# Mutations in a minibinder against a bacterial HxlR-type protein

The minibinder covered a mostly helical surface on its target, a bacterial HTH hxlR-type domain-containing protein. Methionine, phenylalanine, valine and alanine side chains supplied nonpolar surface there, among a histidine, an arginine and several glutamates, and a loop added a leucine.

Target sequence: MTLHRQSLILVENCPIRDVLDRLGDRWTVLVLHELAMGTLRFSEVRKRVADISPRMLAQTLRHLEQDGLVSRVVFPTVPPRVDYALTPLGESFFERVEMLAQWASEHHDEVRAARKAYVAPAANAPK

Starting binder sequence: MGLSRESREYKRAAKEVYRWYREGRPKSEIMRLLRKVKRLARRLGPRKFPLFRAKMEEVERELRR

Structure prediction before any mutation:
Amino acid sequence: MTLHRQSLILVENCPIRDVLDRLGDRWTVLVLHELAMGTLRFSEVRKRVADISPRMLAQTLRHLEQDGLVSRVVFPTVPPRVDYALTPLGESFFERVEMLAQWASEHHDEVRAARKAYVAPAANAPK
Amino acid sequence: MGLSRESREYKRAAKEVYRWYREGRPKSEIMRLLRKVKRLARRLGPRKFPLFRAKMEEVERELRR
Repeated sequence: MTLHRQSLILVENCPIRDVLDRLGDRWTVLVLHELAMGTLRFSEVRKRVADISPRMLAQTLRHLEQDGLVSRVVFPTVPPRVDYALTPLGESFFERVEMLAQWASEHHDEVRAARKAYVAPAANAPK
Repeated sequence: MGLSRESREYKRAAKEVYRWYREGRPKSEIMRLLRKVKRLARRLGPRKFPLFRAKMEEVERELRR
């Protein structure tokens, strides 16, 4: 019982679940992809991420800043200029996203072949 | 396939293409740099850096529009 409860607690605070929750956000990877190319203003990111509203972009950038993946730099110009860039942690994170995309590309045909060949045991069994 | 010298060169060149595109440099200059990016990409193999590649394809499509 104690080991089982500790396992459930570890799953609830599991680092990989935290990452998957962030990656599953509709906009997070798209915004990271744009910022991986270079520093951008809010309007530039919004222009490049199709269908994102200003509210959703602001929320996405806020979450990424809270996680330490994106930095916000305010320049004291008139009017004020705000740039968004990946932090070193954000660059490291995006490299892992890139590696996952590479794996998907490398194994796409294998995964689809396996899916096509799959036969559910119950569906395949005579009564 | 860690951070090889070729991988670093590719990423640096790709980011430079994007920067030139954002700055509105002449299309001929951007295309010349994009040809360098494509040469580096060929040396890395067709599946490395698919997200960077997708962005470079997007830039090329926009330039030819």

In the starting design, binder helix 1 met target residues including Glu34, Leu40, Glu91 and Glu95, while helix 3 lay against target His33, Met37, Phe94 and Ala101. All structures were generated by a model, and the effects on binding were predicted from those interfaces rather than measured. Each candidate was made from, and compared with, the working design, meaning the best design up to that point.

## 1. K15F

The mutation K15F was predicted to impair binding severely and was dropped. Binder Lys15, in helix 1, had formed a salt bridge with target Glu91, and with phenylalanine there the binder could not be placed reliably. Losing the charge or adding a rigid ring may have been responsible.

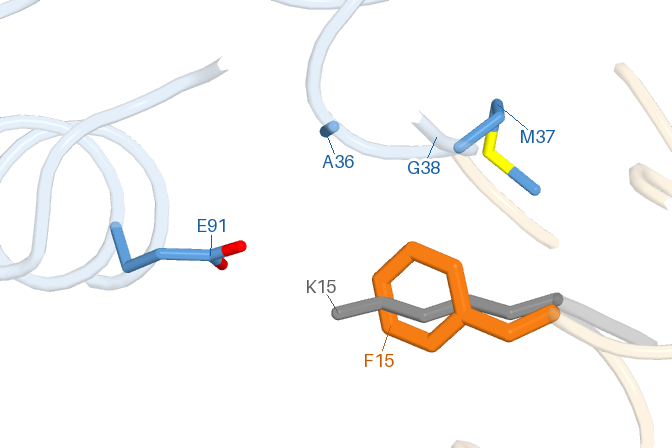
K15F laid onto the earlier design's pose, with the old side chain in gray, the new one in orange, and target Ala36, Met37, Gly38 and Glu91 in blue. Here and below, any dashes link polar atoms that lie close in one sampled model; the text counts only contacts that most of the models share.

## 2. K48V and F49I

Together, K48V and F49I ranked worse, so the starting design stayed. In the binder loop before helix 3, Lys48 had grazed target Gln102 and Phe49 had rested against target Glu98. Two beta-branched residues might have constrained this loop, but the candidate had no dependable pose, and the effects of the two mutations could not be separated.

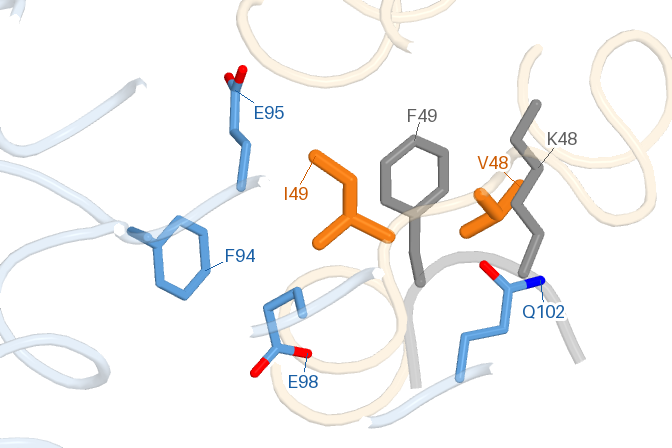
K48V and F49I beside target Phe94, Glu95, Glu98 and Gln102.

## 3. V59I

With V59I, the modelled interaction got stronger, and this candidate became the working design. Neither valine nor isoleucine at this helix 3 position kept a steady contact with the target, so the contacts did not explain the gain. The extra carbon may have improved packing within the binder.

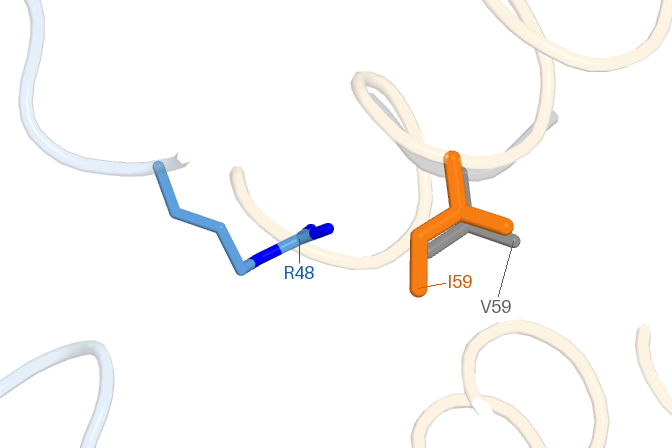
V59I shown with target Arg48.

## 4. L51Y

L51Y ranked far worse and was discarded. Binder Leu51, near the start of helix 3, had nestled among target His33, Phe94, Val97, Glu98 and Ala101, with backbone hydrogen bonds to His33 and Glu98. No convincing pose emerged for tyrosine, whose longer, hydroxyl-tipped ring probably did not fit this enclosed, partly nonpolar site.

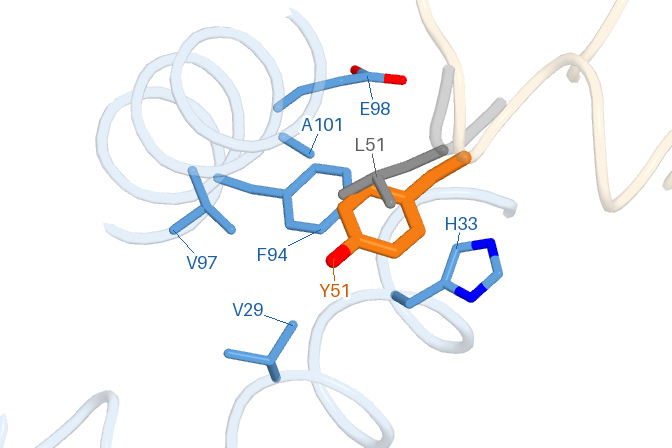
L51Y among target Val29, His33, Phe94, Val97, Glu98 and Ala101.

## 5. K11I

The K11I candidate was expected to be a weaker binder and was not kept. Binder Lys11 in helix 1 had made a salt bridge with target Glu95, whereas uncharged isoleucine found no lasting partner. Further along that helix, Lys15 lost its contact with target Met37, and Tyr18 its hydrogen bond to target Glu34. Binder Phe52 gained contact with target Glu98, but the losses suggested a loosening of helix 1.

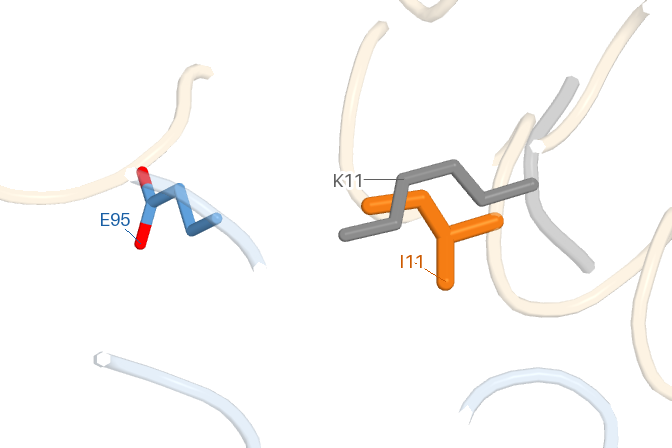
K11I shown with target Glu95.

## 6. R47E

R47E left predicted binding about the same and was not adopted. At this binder loop position, arginine and glutamate both lay against target Glu106. Since reversing the charge beside an acidic residue mattered so little, the contact probably depended little on electrostatics.

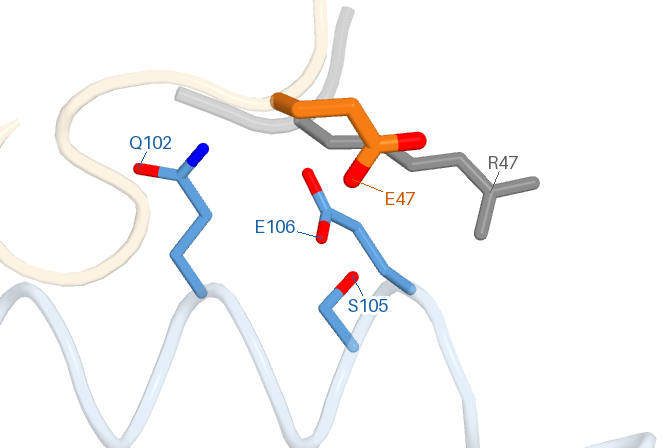
R47E beside target Gln102, Ser105 and Glu106.

## 7. F52Y

F52Y ranked about level with the working design, which kept its phenylalanine. Binder Phe52 in helix 3 had sat against target Met37 and Phe94. Tyrosine preserved these contacts and also reached target Glu98. The shared aromatic ring seemed to do the useful work, with the hydroxyl accommodated at no net benefit.

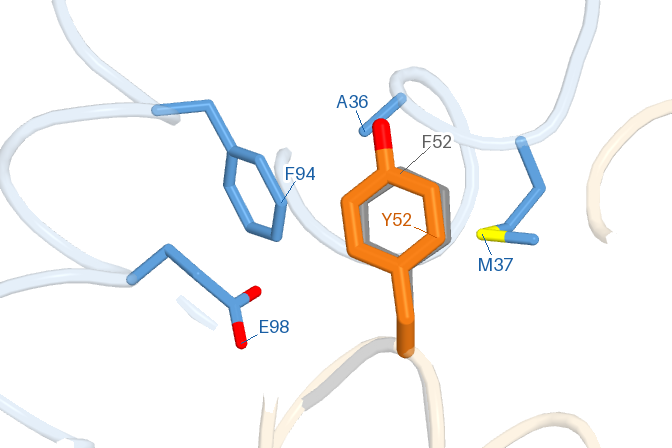
F52Y with target Ala36, Met37, Phe94 and Glu98.

## 8. M1S and I59V

The modelled interaction got weaker with M1S and I59V, and both were dropped. Neither binder position, one at the N-terminus and one in helix 3, touched the target consistently before or after. I59V undid the favorable mutation of candidate 3, which could account for the decline, while the effect of M1S alone remained unknown.

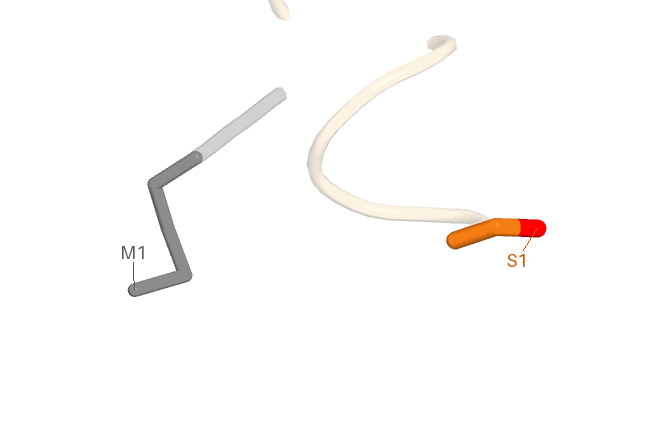
M1S, with the old binder laid onto the new pose and no target residue near enough to be drawn.

## 9. K55F

K55F was predicted to impair binding greatly, so lysine stayed. Binder Lys55 in helix 3 had lain along target His33 and Met37 while forming a salt bridge with target Glu34. Phenylalanine left the binder's placement uncertain. Lysine likely suited this spot by combining a slender hydrocarbon stem with a charged tip, which a broad, neutral ring could not imitate.

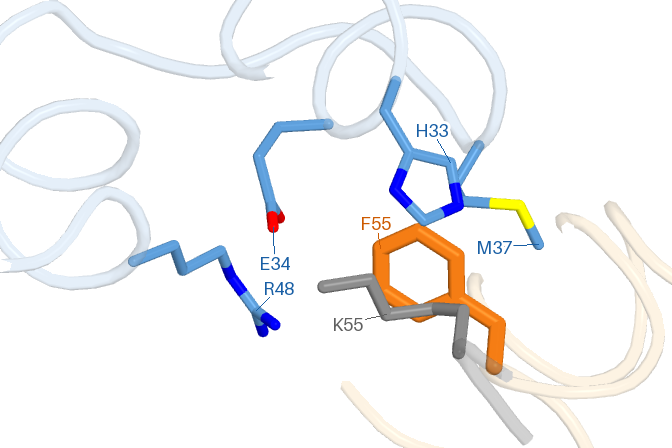
K55F with target His33, Glu34, Met37 and Arg48.

## 10. Y21R and R53N

The pair Y21R and R53N was predicted to improve binding, and both entered the working design. Binder Tyr21 in helix 1 had only brushed target Arg48, and arginine packed against it despite their like charges. Binder position 53 in helix 3 had no steady target contact in either form.

Elsewhere, salt bridges appeared from binder Arg22 to target Asp83 and from binder Glu62 to target Arg48, while binder Tyr18 lost its hydrogen bond and packing with that arginine. This rearrangement may have produced the gain, but neither mutation could be credited alone.

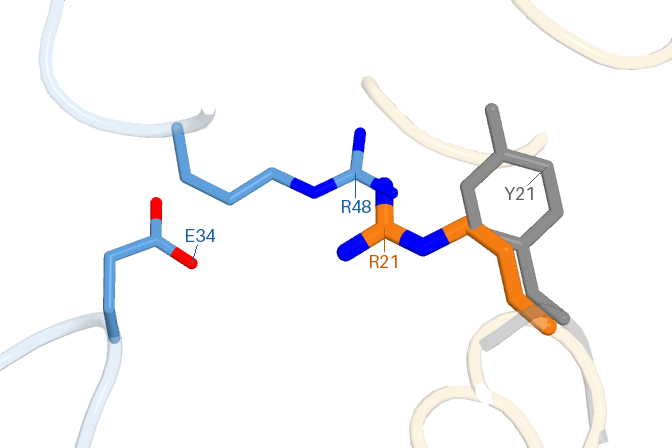
Y21R with target Glu34 and Arg48.

## 11. K11L

K11L made the modelled interaction much weaker and was rejected. Binder Lys11 by now made only glancing contact with target Glu95, yet the leucine candidate had no trustworthy pose. So light a contact did not explain so large a loss. Taken with K11I, the result suggested that a positive or polar side chain suited this acidic neighborhood better than an aliphatic one.

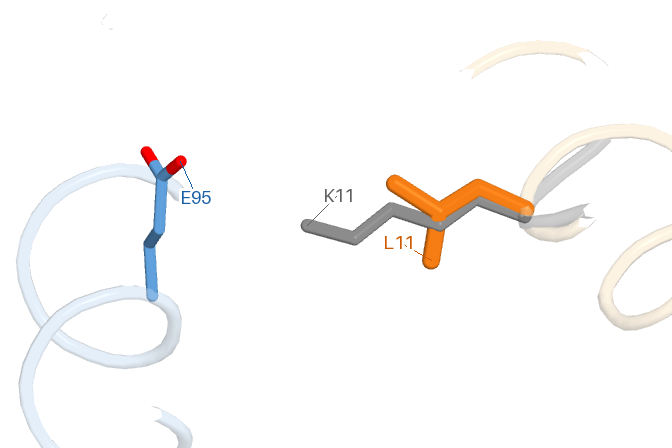
K11L laid onto the earlier design's pose, with target Glu95.

## 12. F49M

F49M ranked worse, leaving the working design unchanged. Methionine in the binder loop leaned on target Glu98, as phenylalanine had. Contacts were even added: binder Leu3 met target Glu95, binder Lys11 formed a salt bridge with target Glu91, and the backbone of binder Phe52 hydrogen-bonded to target Glu98. These did not explain the decline, although the rigid ring may have supported the loop better than a flexible chain.

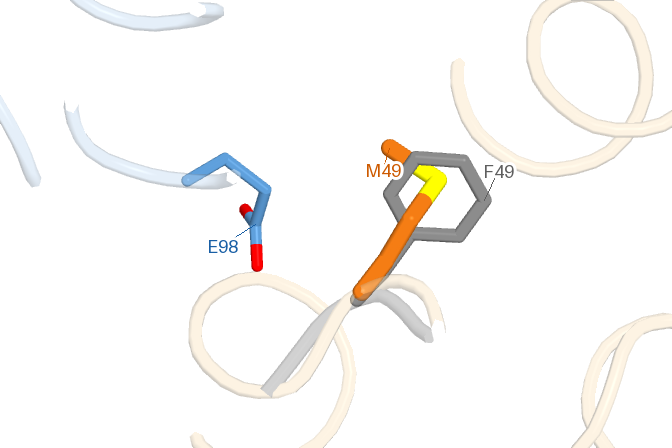
F49M beside target Glu98.

## 13. K48V

On its own, K48V was expected to give a weaker binder, and it was set aside. Binder Lys48 had skimmed target Gln102, and valine made similarly faint contact with target Glu98 and Gln102. The salt bridge from binder Glu62 to target Arg48 disappeared, so the loop mutation may have shifted how helix 3 sat. K48V could therefore have contributed to the loss in candidate 2.

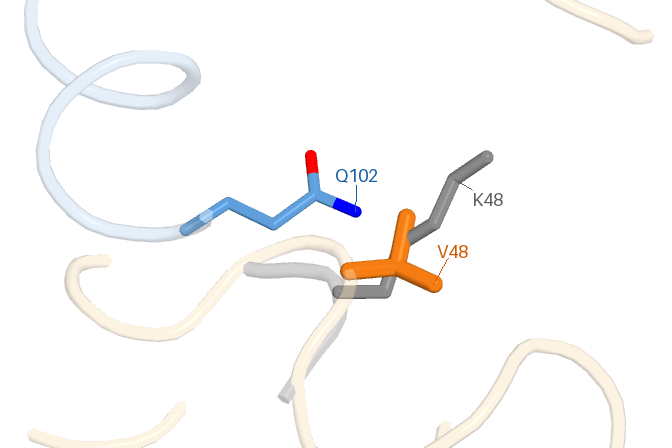
K48V beside target Gln102.

## 14. L51Y

Repeated on the updated working design, L51Y again ranked far worse and was discarded. Binder Leu51 had retained its backbone hydrogen bonds and its seat among target His33, Phe94, Val97, Glu98 and Ala101. Tyrosine once more yielded no reliable complex, suggesting that the mutations at binder positions 21 and 53 had done nothing to relieve a poor local fit.

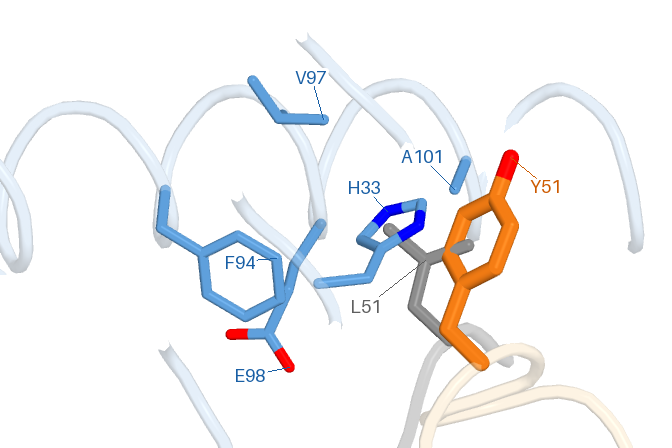
L51Y among target His33, Phe94, Val97, Glu98 and Ala101.

## 15. R22I

R22I ranked better and was carried into the working design. Binder Arg22 in helix 1 had formed salt bridges with target Glu44 and Asp83, hydrogen-bonded to the backbone of target Thr39, and touched target Leu40, but it also lay near the positive target Arg81. Isoleucine gave up the polar contacts and settled against target Leu40, Glu44 and Arg48.

Target Arg48 also gained a salt bridge with binder Glu58, while coming close to the like charge of binder Lys55. Compact nonpolar packing, relief of the repulsion at target Arg81 and the new charge pair plausibly outweighed what was lost.

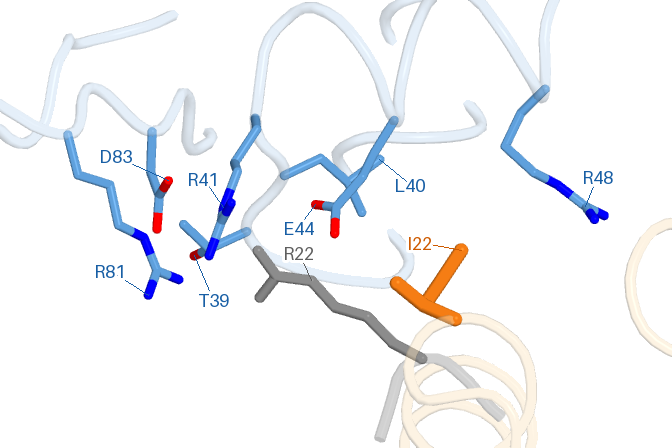
R22I with target Thr39, Leu40, Arg41, Glu44, Arg48, Arg81 and Asp83.

## 16. K15F and L51H

Combining K15F with L51H was expected to give a much weaker binder, and neither was kept. Binder Lys15 had been resting on target Met37, and binder Leu51 had filled its site between target His33 and Phe94. The candidate could not be positioned with confidence. Polar histidine may have been a poor substitute for leucine, but K15F alone had already ranked far worse, so the share due to L51H was unknown.

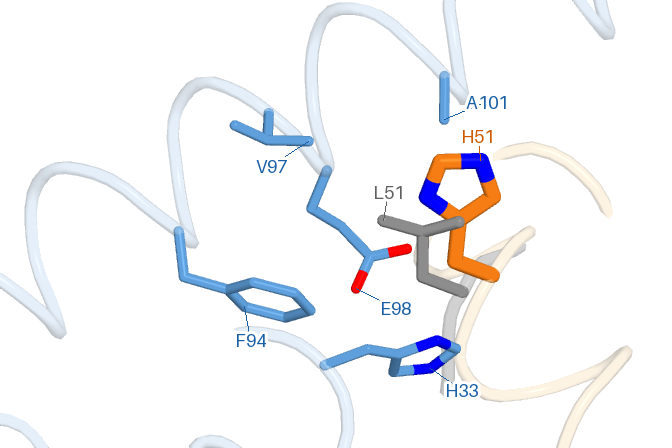
L51H laid onto the earlier design's pose, with target His33, Phe94, Val97, Glu98 and Ala101.

## 17. Y18R and K55H

With Y18R and K55H, the modelled interaction got far weaker, and the working design stood. Binder Tyr18 had hydrogen-bonded to target Glu34 and covered target Met37 and Leu40. Arginine kept that packing, formed a salt bridge with target Glu34 and hydrogen-bonded to the backbone of target Glu34 and Gly38, but brought positive charge near target Arg48.

At binder position 55, histidine still touched target Met37 but lost lysine's contact with target His33 and its salt bridge with target Glu34. Binder Ile22 also came away from target Leu40. These losses may have outweighed the new bonds, though either mutation could have been responsible.

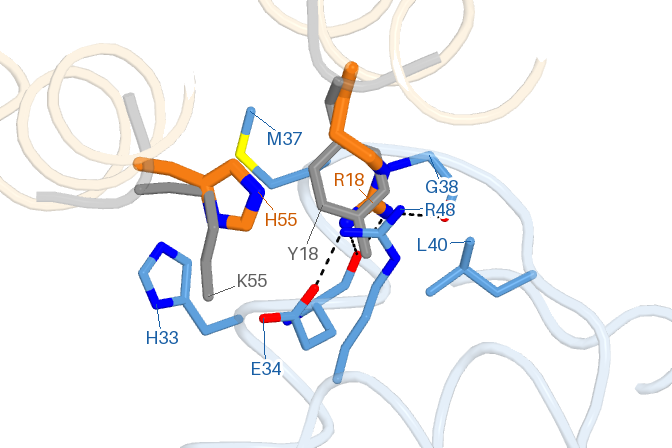
Y18R and K55H with target His33, Glu34, Met37, Gly38, Leu40 and Arg48.

## 18. R21F

R21F made little difference to predicted binding, and arginine was retained. Binder Arg21 had sat near the like charge of target Arg48, whereas phenylalanine hardly reached that residue. Removing the apparent repulsion brought no clear gain, which suggested that it cost little and that arginine was not essential here.

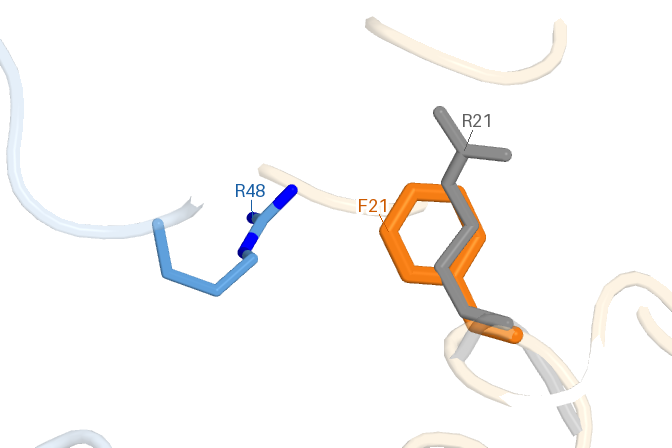
R21F beside target Arg48.

## The final design

Candidate 15 was the best design overall. It carried Y21R, R22I, R53N and V59I, ranked far better than the starting design, and had a confidently predicted interface.

Final binder sequence: MGLSRESREYKRAAKEVYRWRIEGRPKSEIMRLLRKVKRLARRLGPRKFPLFNAKMEEIERELRR

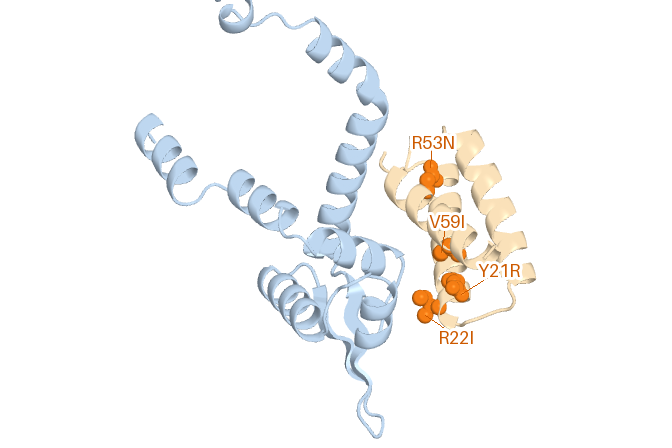
The final complex, with the target in pale blue, the binder in pale orange, and side chains that differ from the start as orange spheres.

## What this target wanted from a binder

The predictions favored a closely fitted nonpolar core at the start of binder helix 3. Leu51 sat among target His33, Phe94, Val97, Glu98 and Ala101, flanked by binder Pro50, which was never varied, and by an aromatic ring at position 52 against target Met37 and Phe94. Either phenylalanine or tyrosine served there. Binder position 55 did best with lysine, which offered both packing and a salt bridge to target Glu34, and the preceding loop did best with Lys48 and Phe49.

On binder helix 1, the predictions favored lysines at positions 11 and 15, and isoleucine over arginine at position 22, against target Leu40. The best design also kept Tyr18 on target Glu34, Met37 and Leu40, and paired binder Glu58 and Glu62 with target Arg48, though none of these was tested alone. Isoleucine was preferred to valine at binder position 59 despite having no steady target contact, while positions 21 and 47 tolerated quite different chemistry.

The predictions argued against tyrosine at binder position 51 and against the hydrophobic replacements tried for binder Lys11, Lys15, Lys48 and Lys55. They also cautioned against judging by added contacts alone, since F49M gained polar contacts and ranked worse, while R22I surrendered several and ranked better.